Interviewer: The target is the Pcc1-like subunit of the KEOPS complex from a Candidatus Bathyarchaeota archaeon. Its sequence: MVILMVKAEAKITIPFNSSTTLRAVAKAISIDDKNQPSRKASVKTKVEKRTLKVTIKADDIPSLRATFNSHLRLILACMGVIENLKSLR

The binder is a nanobody, numbered sequentially along its chain. It starts as: QVQLQESGGGLEQAGDSLRLSCAASGLTISNYAMGWFRQAPGKEREFVAYIVVIVNATYYTNSVKGRFTISRDNAKNTVYLQMNSLKPEDTAVYYCARGRSGEFADYESEYDYWGQGTQVTVSS

Structure prediction before any mutation:
């Protein structure tokens, strides 16, 4: 039974050209999610057809904003690092 | 010559669908939040939907969740609002806007560039 009254929801959907990049980003999100406040927001991450899907549900807008921004920043940072490693090749 | 131009508004019946477009010229949208807002007669302008174009991150106000879909076409420098299962309560002028950054933005004060609006009218 879901006790959290869902007041707000955001979705991040990113198609990837590379399965390697996708797996790296998904792993980074999984590790980060272990340290997030679970009382006010929940995060579901799934991978479908080279598409990363992150669904964020929160009981208020401030919690949604914080969780959304932290995930967006993490995803962009991971993508930037992987692109730099590719340019070294 | 910076412009956001909405189009696609019109008169619809309840239950119908409508797609709004917002074409950007003279400004980049790829790294920014793009939002749709609406203003019903006699009411304050309210947030509808939001997208960060480069990563396709989206958020919807509760009253349109499941019925409206925001999307983008990077080649056309354009965002869309697909409005399904229209209700009379959706009647409003719809505005497209670009935020100051790619961060979460659900208040109109977080948006710098605005279109002129397009009217959507839904009759029962």
């Amino acid at each position: 039974m879901v006790i959290l009254m869902v007041k707000a929801e955001a979705k991040i959907t990113i198609p990837f050209n590379s399965s390697t990049t996708l797996r790296a980003v998904a792993k980074a999100i999984s590790i980060d999610d272990k340290n997030q406040p679970s009382r006010k927001a929940s995060v579901k991450t799934k991978v479908e057809k080279r598409t990363l899907k992150v669904t964020i549900k929160a009981d208020d807008i401030p919690s949604l904003r914080a969780t959304f921004n932290s995930h967006l920043r993490l995803i962009l940072a991971c993508m930037g690092v992987i692109e730099n490693l590719k340019s070294l090749r | 010559q910076v412009q956001l131009q909405e189009s696609g508004g019109g008169l619809e019946q309840a239950g119908d669908s409508l797609r709004l477009s917002c074409a950007a010229s003279g400004l980049t949208i790829s790294n920014y939040a793009m939002g749709w807002f609406r203003q019903a007669p006699g009411k304050e302008r309210e947030f509808v939907a939001y997208i960060v174009v480069i990563v396709n991150a989206t958020y919807y106000t509760n009253s349109v969740k499941g019925r409206f879909t925001i999307s983008r076409d990077n080649a056309k420098n354009t965002v869309y609002l697909q409005m399904n299962s229209l209700k009379p309560e959706d009647t409003a002028v719809y505005y497209c806007a670009r935020g100051r950054s790619g961060e979460f933005a659900d208040y109109e004060s977080e948006y710098d560039y605005w279109g002129q609006g397009t009217q959507v009218t839904v009759s029962s």

What is the site?

Designer: A helical surface from target Ile61 to Leu76, beside a strand running from Lys7 to Ile14. All structures and outcomes here are computed predictions, untested by experiment. The starting nanobody has no reliable pose. Each step edits the baseline, the best design so far, and only improvements carry forward.

Interviewer: What is the verdict on E103S, in CDR3?

Designer: Predicted neutral. The edit removes a negative charge, but neither version docks convincingly, so there are no contacts to compare.

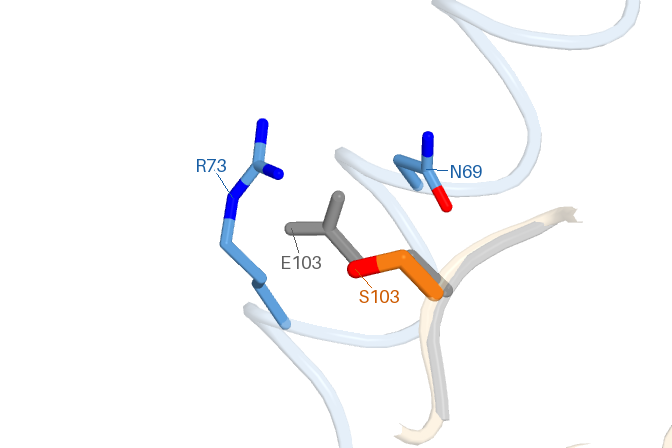
E103S near target Asn69 and Arg73, with the old side chain gray, the new one orange and target residues blue. Only one of the repeated predictions is pictured each time, with dashes for its possible hydrogen bonds; only those that persist from model to model count as bonds in the text.

Interviewer: If the baseline acquires F104S next door, which way does binding move?

Designer: Downward, the prediction says. Losing a large hydrophobic ring may matter, but both poses are too uncertain to show why.

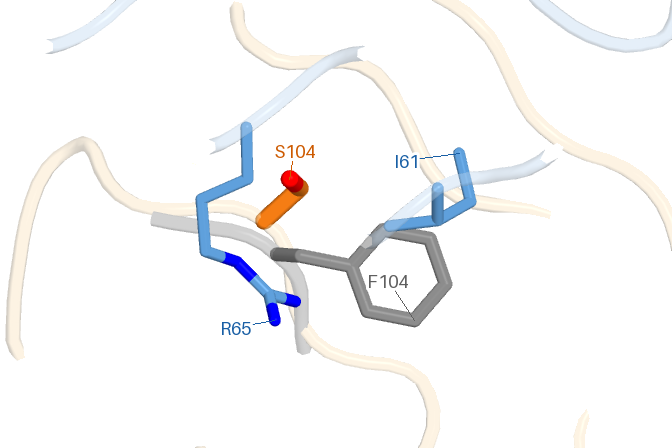
F104S near target Ile61 and Arg65, with the old binder laid onto the new pose.

Interviewer: Before I order G102L, also in CDR3, does it hurt binding?

Designer: No, it is predicted to help, and becomes the baseline. A credible pose appears, with the leucine grazing target Leu72 and Leu76. A hydrophobic side chain plausibly suits those leucines, and replacing glycine may also steady the loop.

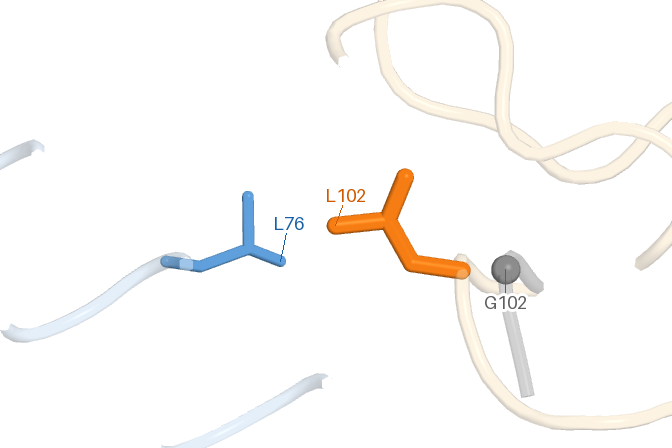
G102L with target Leu76.

Interviewer: Does Y50I, in CDR2, retain less affinity than the baseline?

Designer: Yes, less is predicted. The tyrosine rests against target Phe68, while the shorter, branched isoleucine apparently cannot keep that contact. Binder Phe104 also loses its backbone hydrogen bond to target Arg65, and binder Glu110 its salt bridge there.

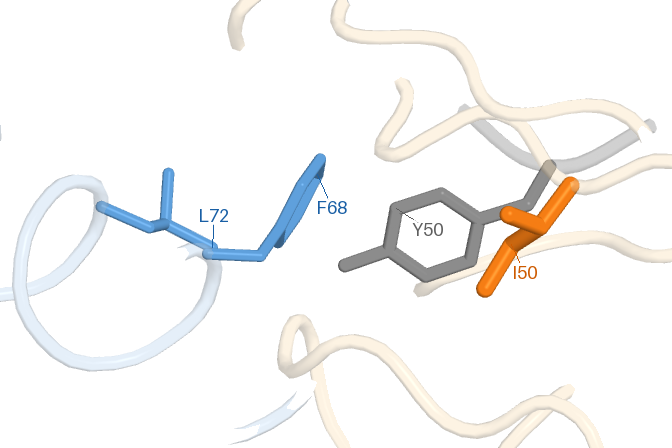
Y50I with target Phe68 and Leu72.

Interviewer: Does Y59W, in CDR2, compromise binding?

Designer: Yes, in the prediction. The tyrosine lies against target Ala10 and Leu64, and with tryptophan the pose becomes unreliable. The larger ring may not fit between strand and helix.

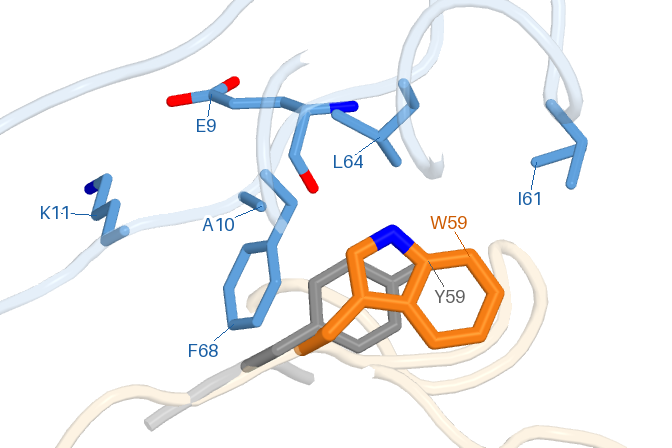
Y59W with target residues including Ala10, Ile61 and Leu64.

Interviewer: Does A57G, in the same loop, bind less or more avidly?

Designer: Far more avidly, by prediction, so it joins the baseline. Alanine brushes target Ile12, Thr13 and Leu72; glycine brushes Lys11, Ile12 and Phe68. The gains come nearby: binder Ile54 now meets target Leu76, and binder Val55 meets target Ile12 and Leu72. Dropping the methyl probably lets the loop settle its hydrophobic residues onto the surface.

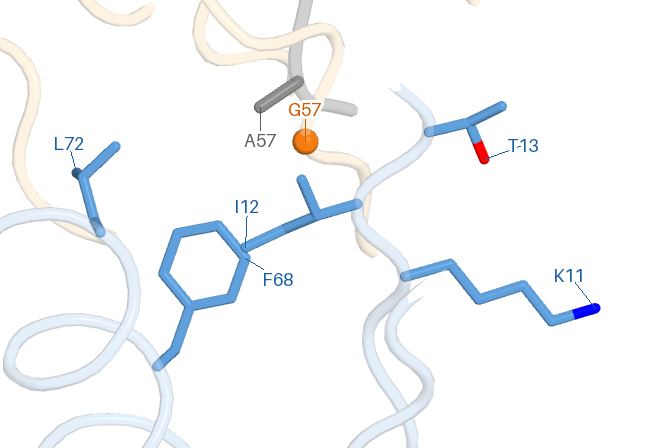
A57G with target Lys11, Ile12, Thr13, Phe68 and Leu72.

Interviewer: Your verdict on V52F, in CDR2?

Designer: Predicted to be severely detrimental. Valine nestles against target Phe68 and Leu72, whereas phenylalanine leaves no dependable pose. The space probably cannot take a ring.

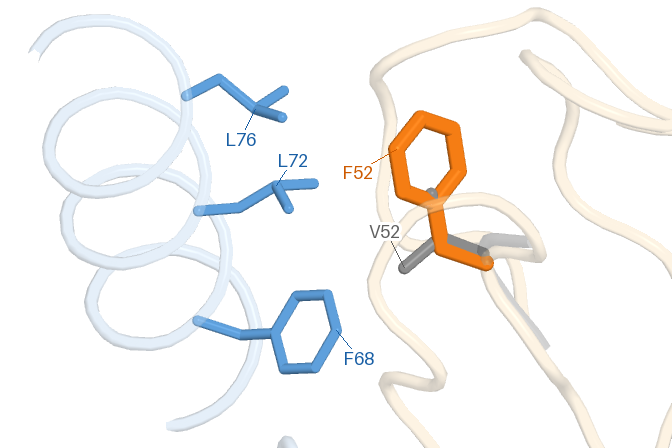
V52F with target Phe68, Leu72 and Leu76.

Interviewer: Suppose CDR2 acquires N56Y. Where does binding go?

Designer: Sharply downward in the prediction. Asparagine bonds to the backbone of target Thr13 through both its main chain and its side chain. Tyrosine keeps only the main-chain hydrogen bond, and binder Phe104 loses contact with target Leu64. The small amide seems suited to the exposed strand edge.

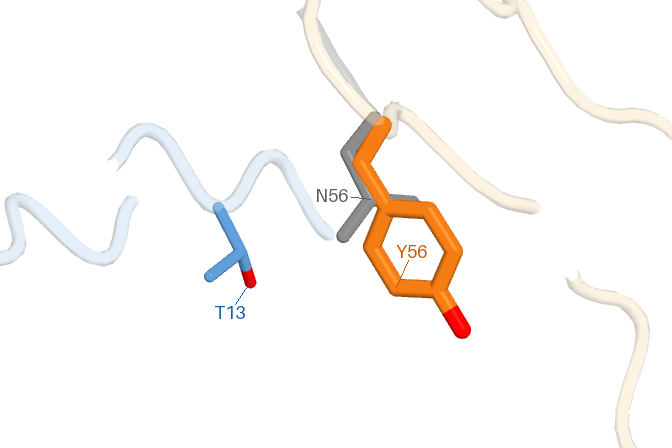
N56Y with target Thr13.

Interviewer: Would ordering Y50M cost me binding?

Designer: No, it is expected to help, and it enters the baseline. Methionine keeps tyrosine's contact with target Phe68, though binder Tyr59 loses one with target Ile61. The contacts don't explain the gain. Perhaps a flexible chain fits better than the ring while reaching farther than isoleucine.

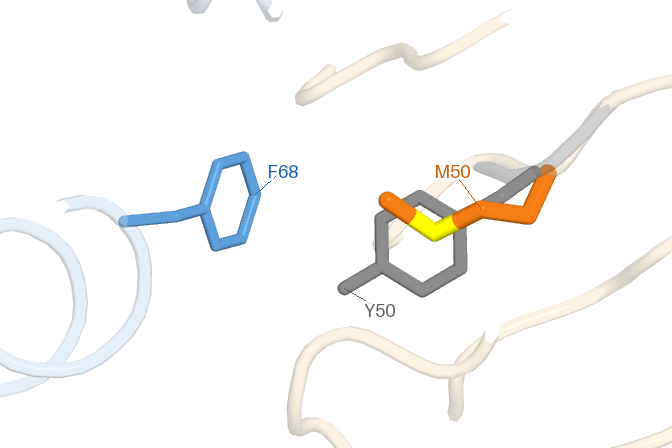
Y50M with target Phe68.

Interviewer: Does G57A, restoring the alanine, retain less affinity?

Designer: Yes, far less is predicted. Alanine presses on target Ile12 and Phe68, which glycine only skims, and binder Tyr59 regains target Ile61. More contact need not mean a better fit: the methyl may hold the loop out of position.

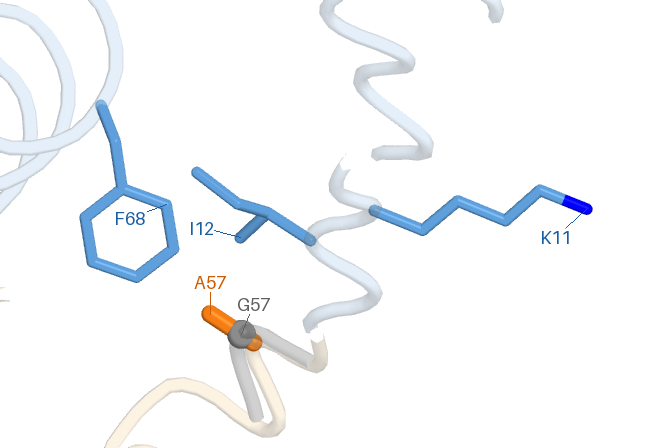
G57A with target Lys11, Ile12 and Phe68.

Interviewer: Does L102I compromise binding?

Designer: No, it is predicted to match the baseline. Leucine by now sits firmly against target Leu72 and Leu76. Isoleucine touches them more lightly, which appears sufficient.

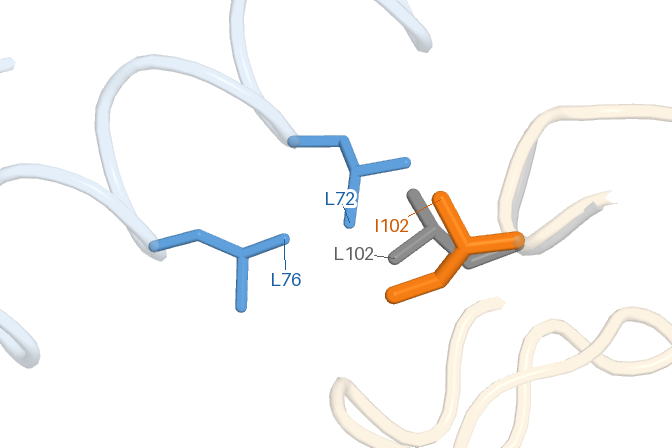
L102I with target Leu72 and Leu76.

Interviewer: Is I54L, in CDR2, a less or more avid binder?

Designer: About equally avid, as modelled. Both isomers lean on target Leu76, so the branching seems unimportant here.

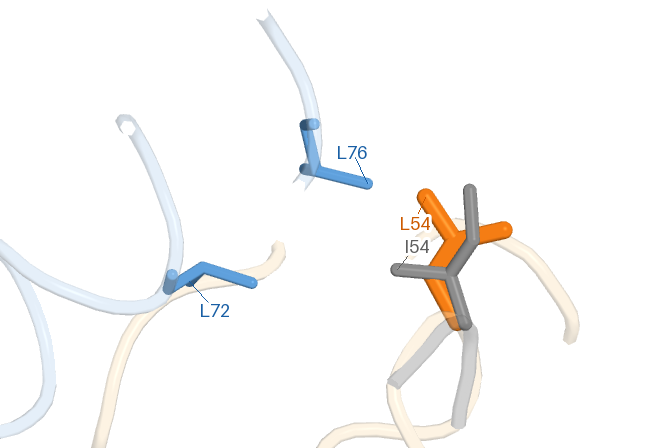
I54L with target Leu72 and Leu76.

Interviewer: And the verdict on Y59P?

Designer: Strongly detrimental, by prediction. Tyrosine covers target Leu64, and with proline no trustworthy pose remains. Proline removes the ring and constrains the backbone beside binder Thr58, which pairs with the target strand. Either could be responsible.

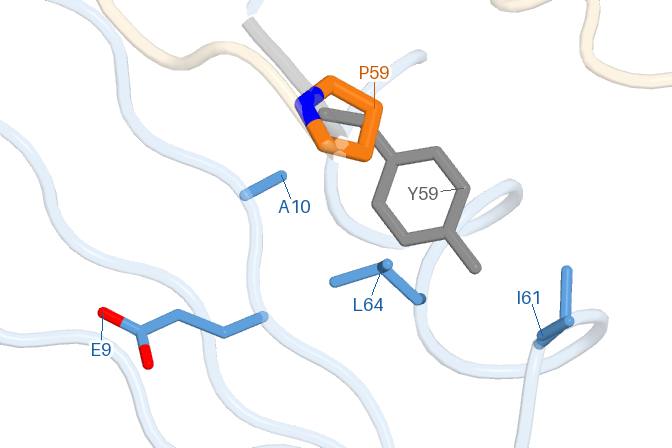
Y59P laid onto the earlier design's pose, with target Glu9, Ala10, Ile61 and Leu64.

Interviewer: With L102Y, which way does binding move?

Designer: It is expected to stay flat. Tyrosine covers target Leu72 and Leu76 as leucine does, and binder Glu103 gains contact with Leu72. There seems to be room for a ring, but no reward.

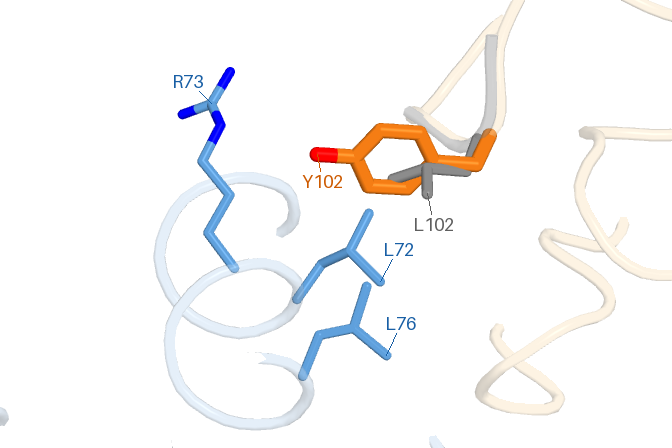
L102Y with target Leu72, Arg73 and Leu76.

Interviewer: Before L102M goes on my order sheet, does it hurt?

Designer: No, it is essentially neutral in the prediction. Methionine meets the same two target leucines more loosely than leucine does. This position appears to accept varied hydrophobic shapes.

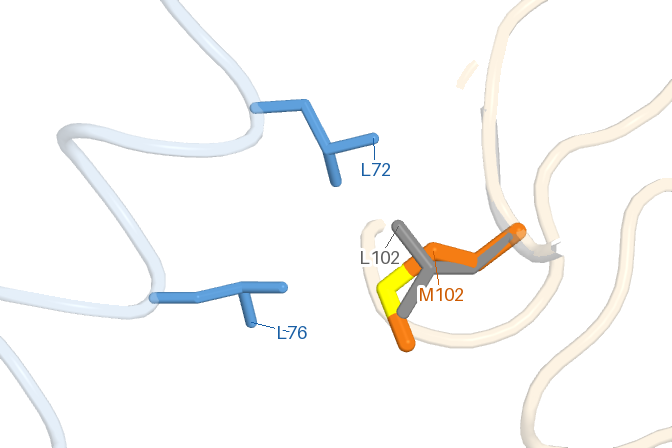
L102M with target Leu72 and Leu76.

Interviewer: Does G57P retain less affinity than the baseline?

Designer: Yes, much less is predicted. Proline bears on target Ile12 and Phe68, where glycine hardly touches. Binder Val55 shifts from target Ile12 and Leu72 to Leu76 and Met79, and binder Tyr59 picks up target Glu9. Binder Asn56 loses its main-chain bond to target Thr13. As with alanine, a side chain here seems to disturb the loop's seating.

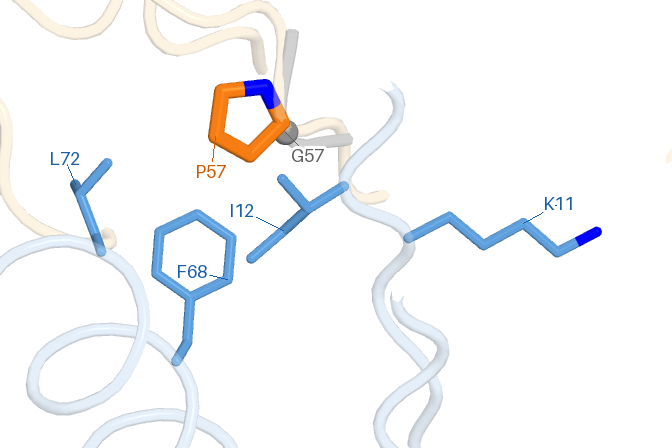
G57P with target Lys11, Ile12, Phe68 and Leu72.

Interviewer: Does T58V, in CDR2, compromise binding?

Designer: No, the predictions are about level. Both residues form a backbone-to-backbone hydrogen bond with target Lys11, which doesn't need threonine's hydroxyl.

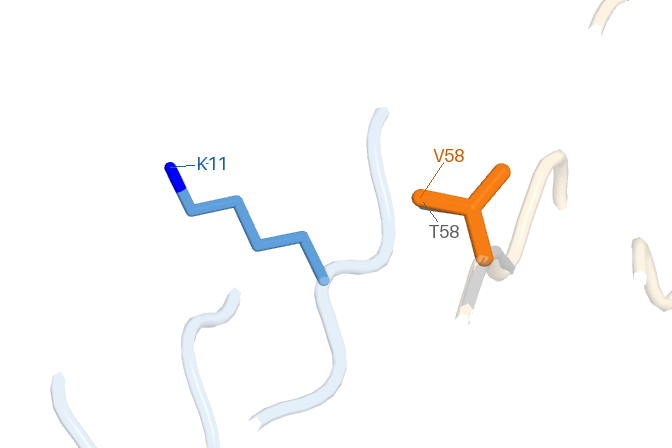
T58V with target Lys11.

Interviewer: Does E110L, in CDR3, bind less or more avidly?

Designer: About equally, by prediction. Glutamate's salt bridge to target Arg65 goes, leucine finds no lasting contact, and binder Phe104 loses its backbone bond to that arginine. The contacts don't explain why this costs so little, though exposed salt bridges often contribute modestly.

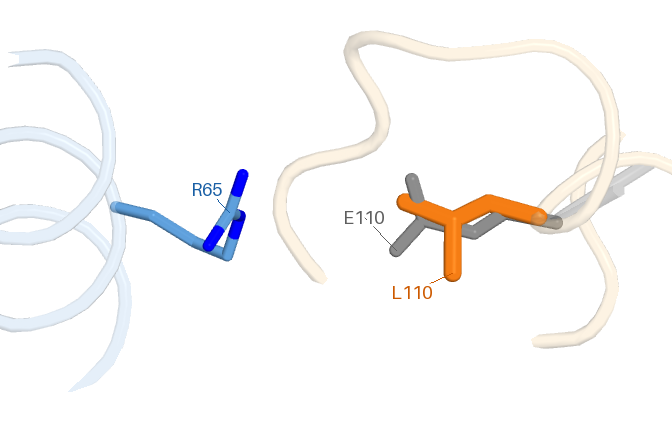
E110L with target Arg65.

Interviewer: Which design is best overall?

Designer: The one carrying G102L, A57G and Y50M. It is predicted to bind far better than the start, with a confident interface. Its sequence: QVQLQESGGGLEQAGDSLRLSCAASGLTISNYAMGWFRQAPGKEREFVAMIVVIVNGTYYTNSVKGRFTISRDNAKNTVYLQMNSLKPEDTAVYYCARGRSLEFADYESEYDYWGQGTQVTVSS

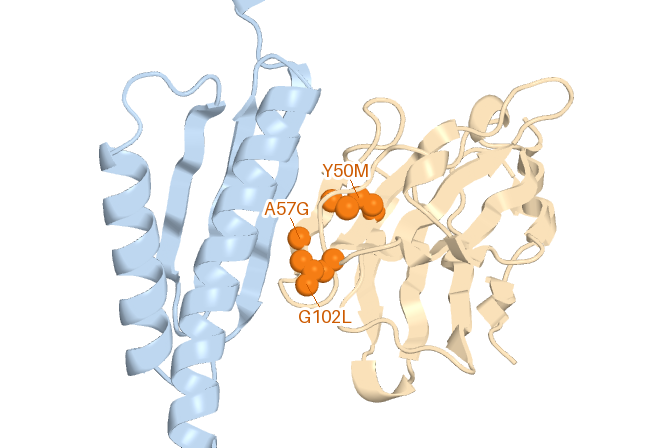
The final complex, with the target pale blue, the binder pale orange and side chains that differ from the start as orange spheres.

Interviewer: So what does this target want from a binder?

Designer: The predictions favor hydrophobic cover of its helix, together with backbone pairing along its strand. In CDR2, that means methionine at 50 against target Phe68, a compact valine at 52 against Phe68 and Leu72, and isoleucine or leucine at 54 against Leu76. Binder Val55 covers target Ile12, Ile14 and Leu72, and binder Tyr59 covers Leu64. Binder Asn56 and either threonine or valine at 58 hydrogen bond to the strand, with glycine between them.

In CDR3, position 102 takes leucine, isoleucine, methionine or tyrosine over target Leu72 and Leu76. Binder Phe104 lies against target Leu64, Arg65 and Phe68, and binder Tyr107 against Arg65. Binder Glu103 pairs with target Arg73, and binder Asp106 and Glu110 with Arg65, though Glu110 looks dispensable.

The predictions disfavor isoleucine at 50, phenylalanine at 52, tyrosine at 56, alanine or proline at 57, tryptophan or proline at 59, and serine at 104. Above all, they favor leaving CDR2 room to lie close against the target.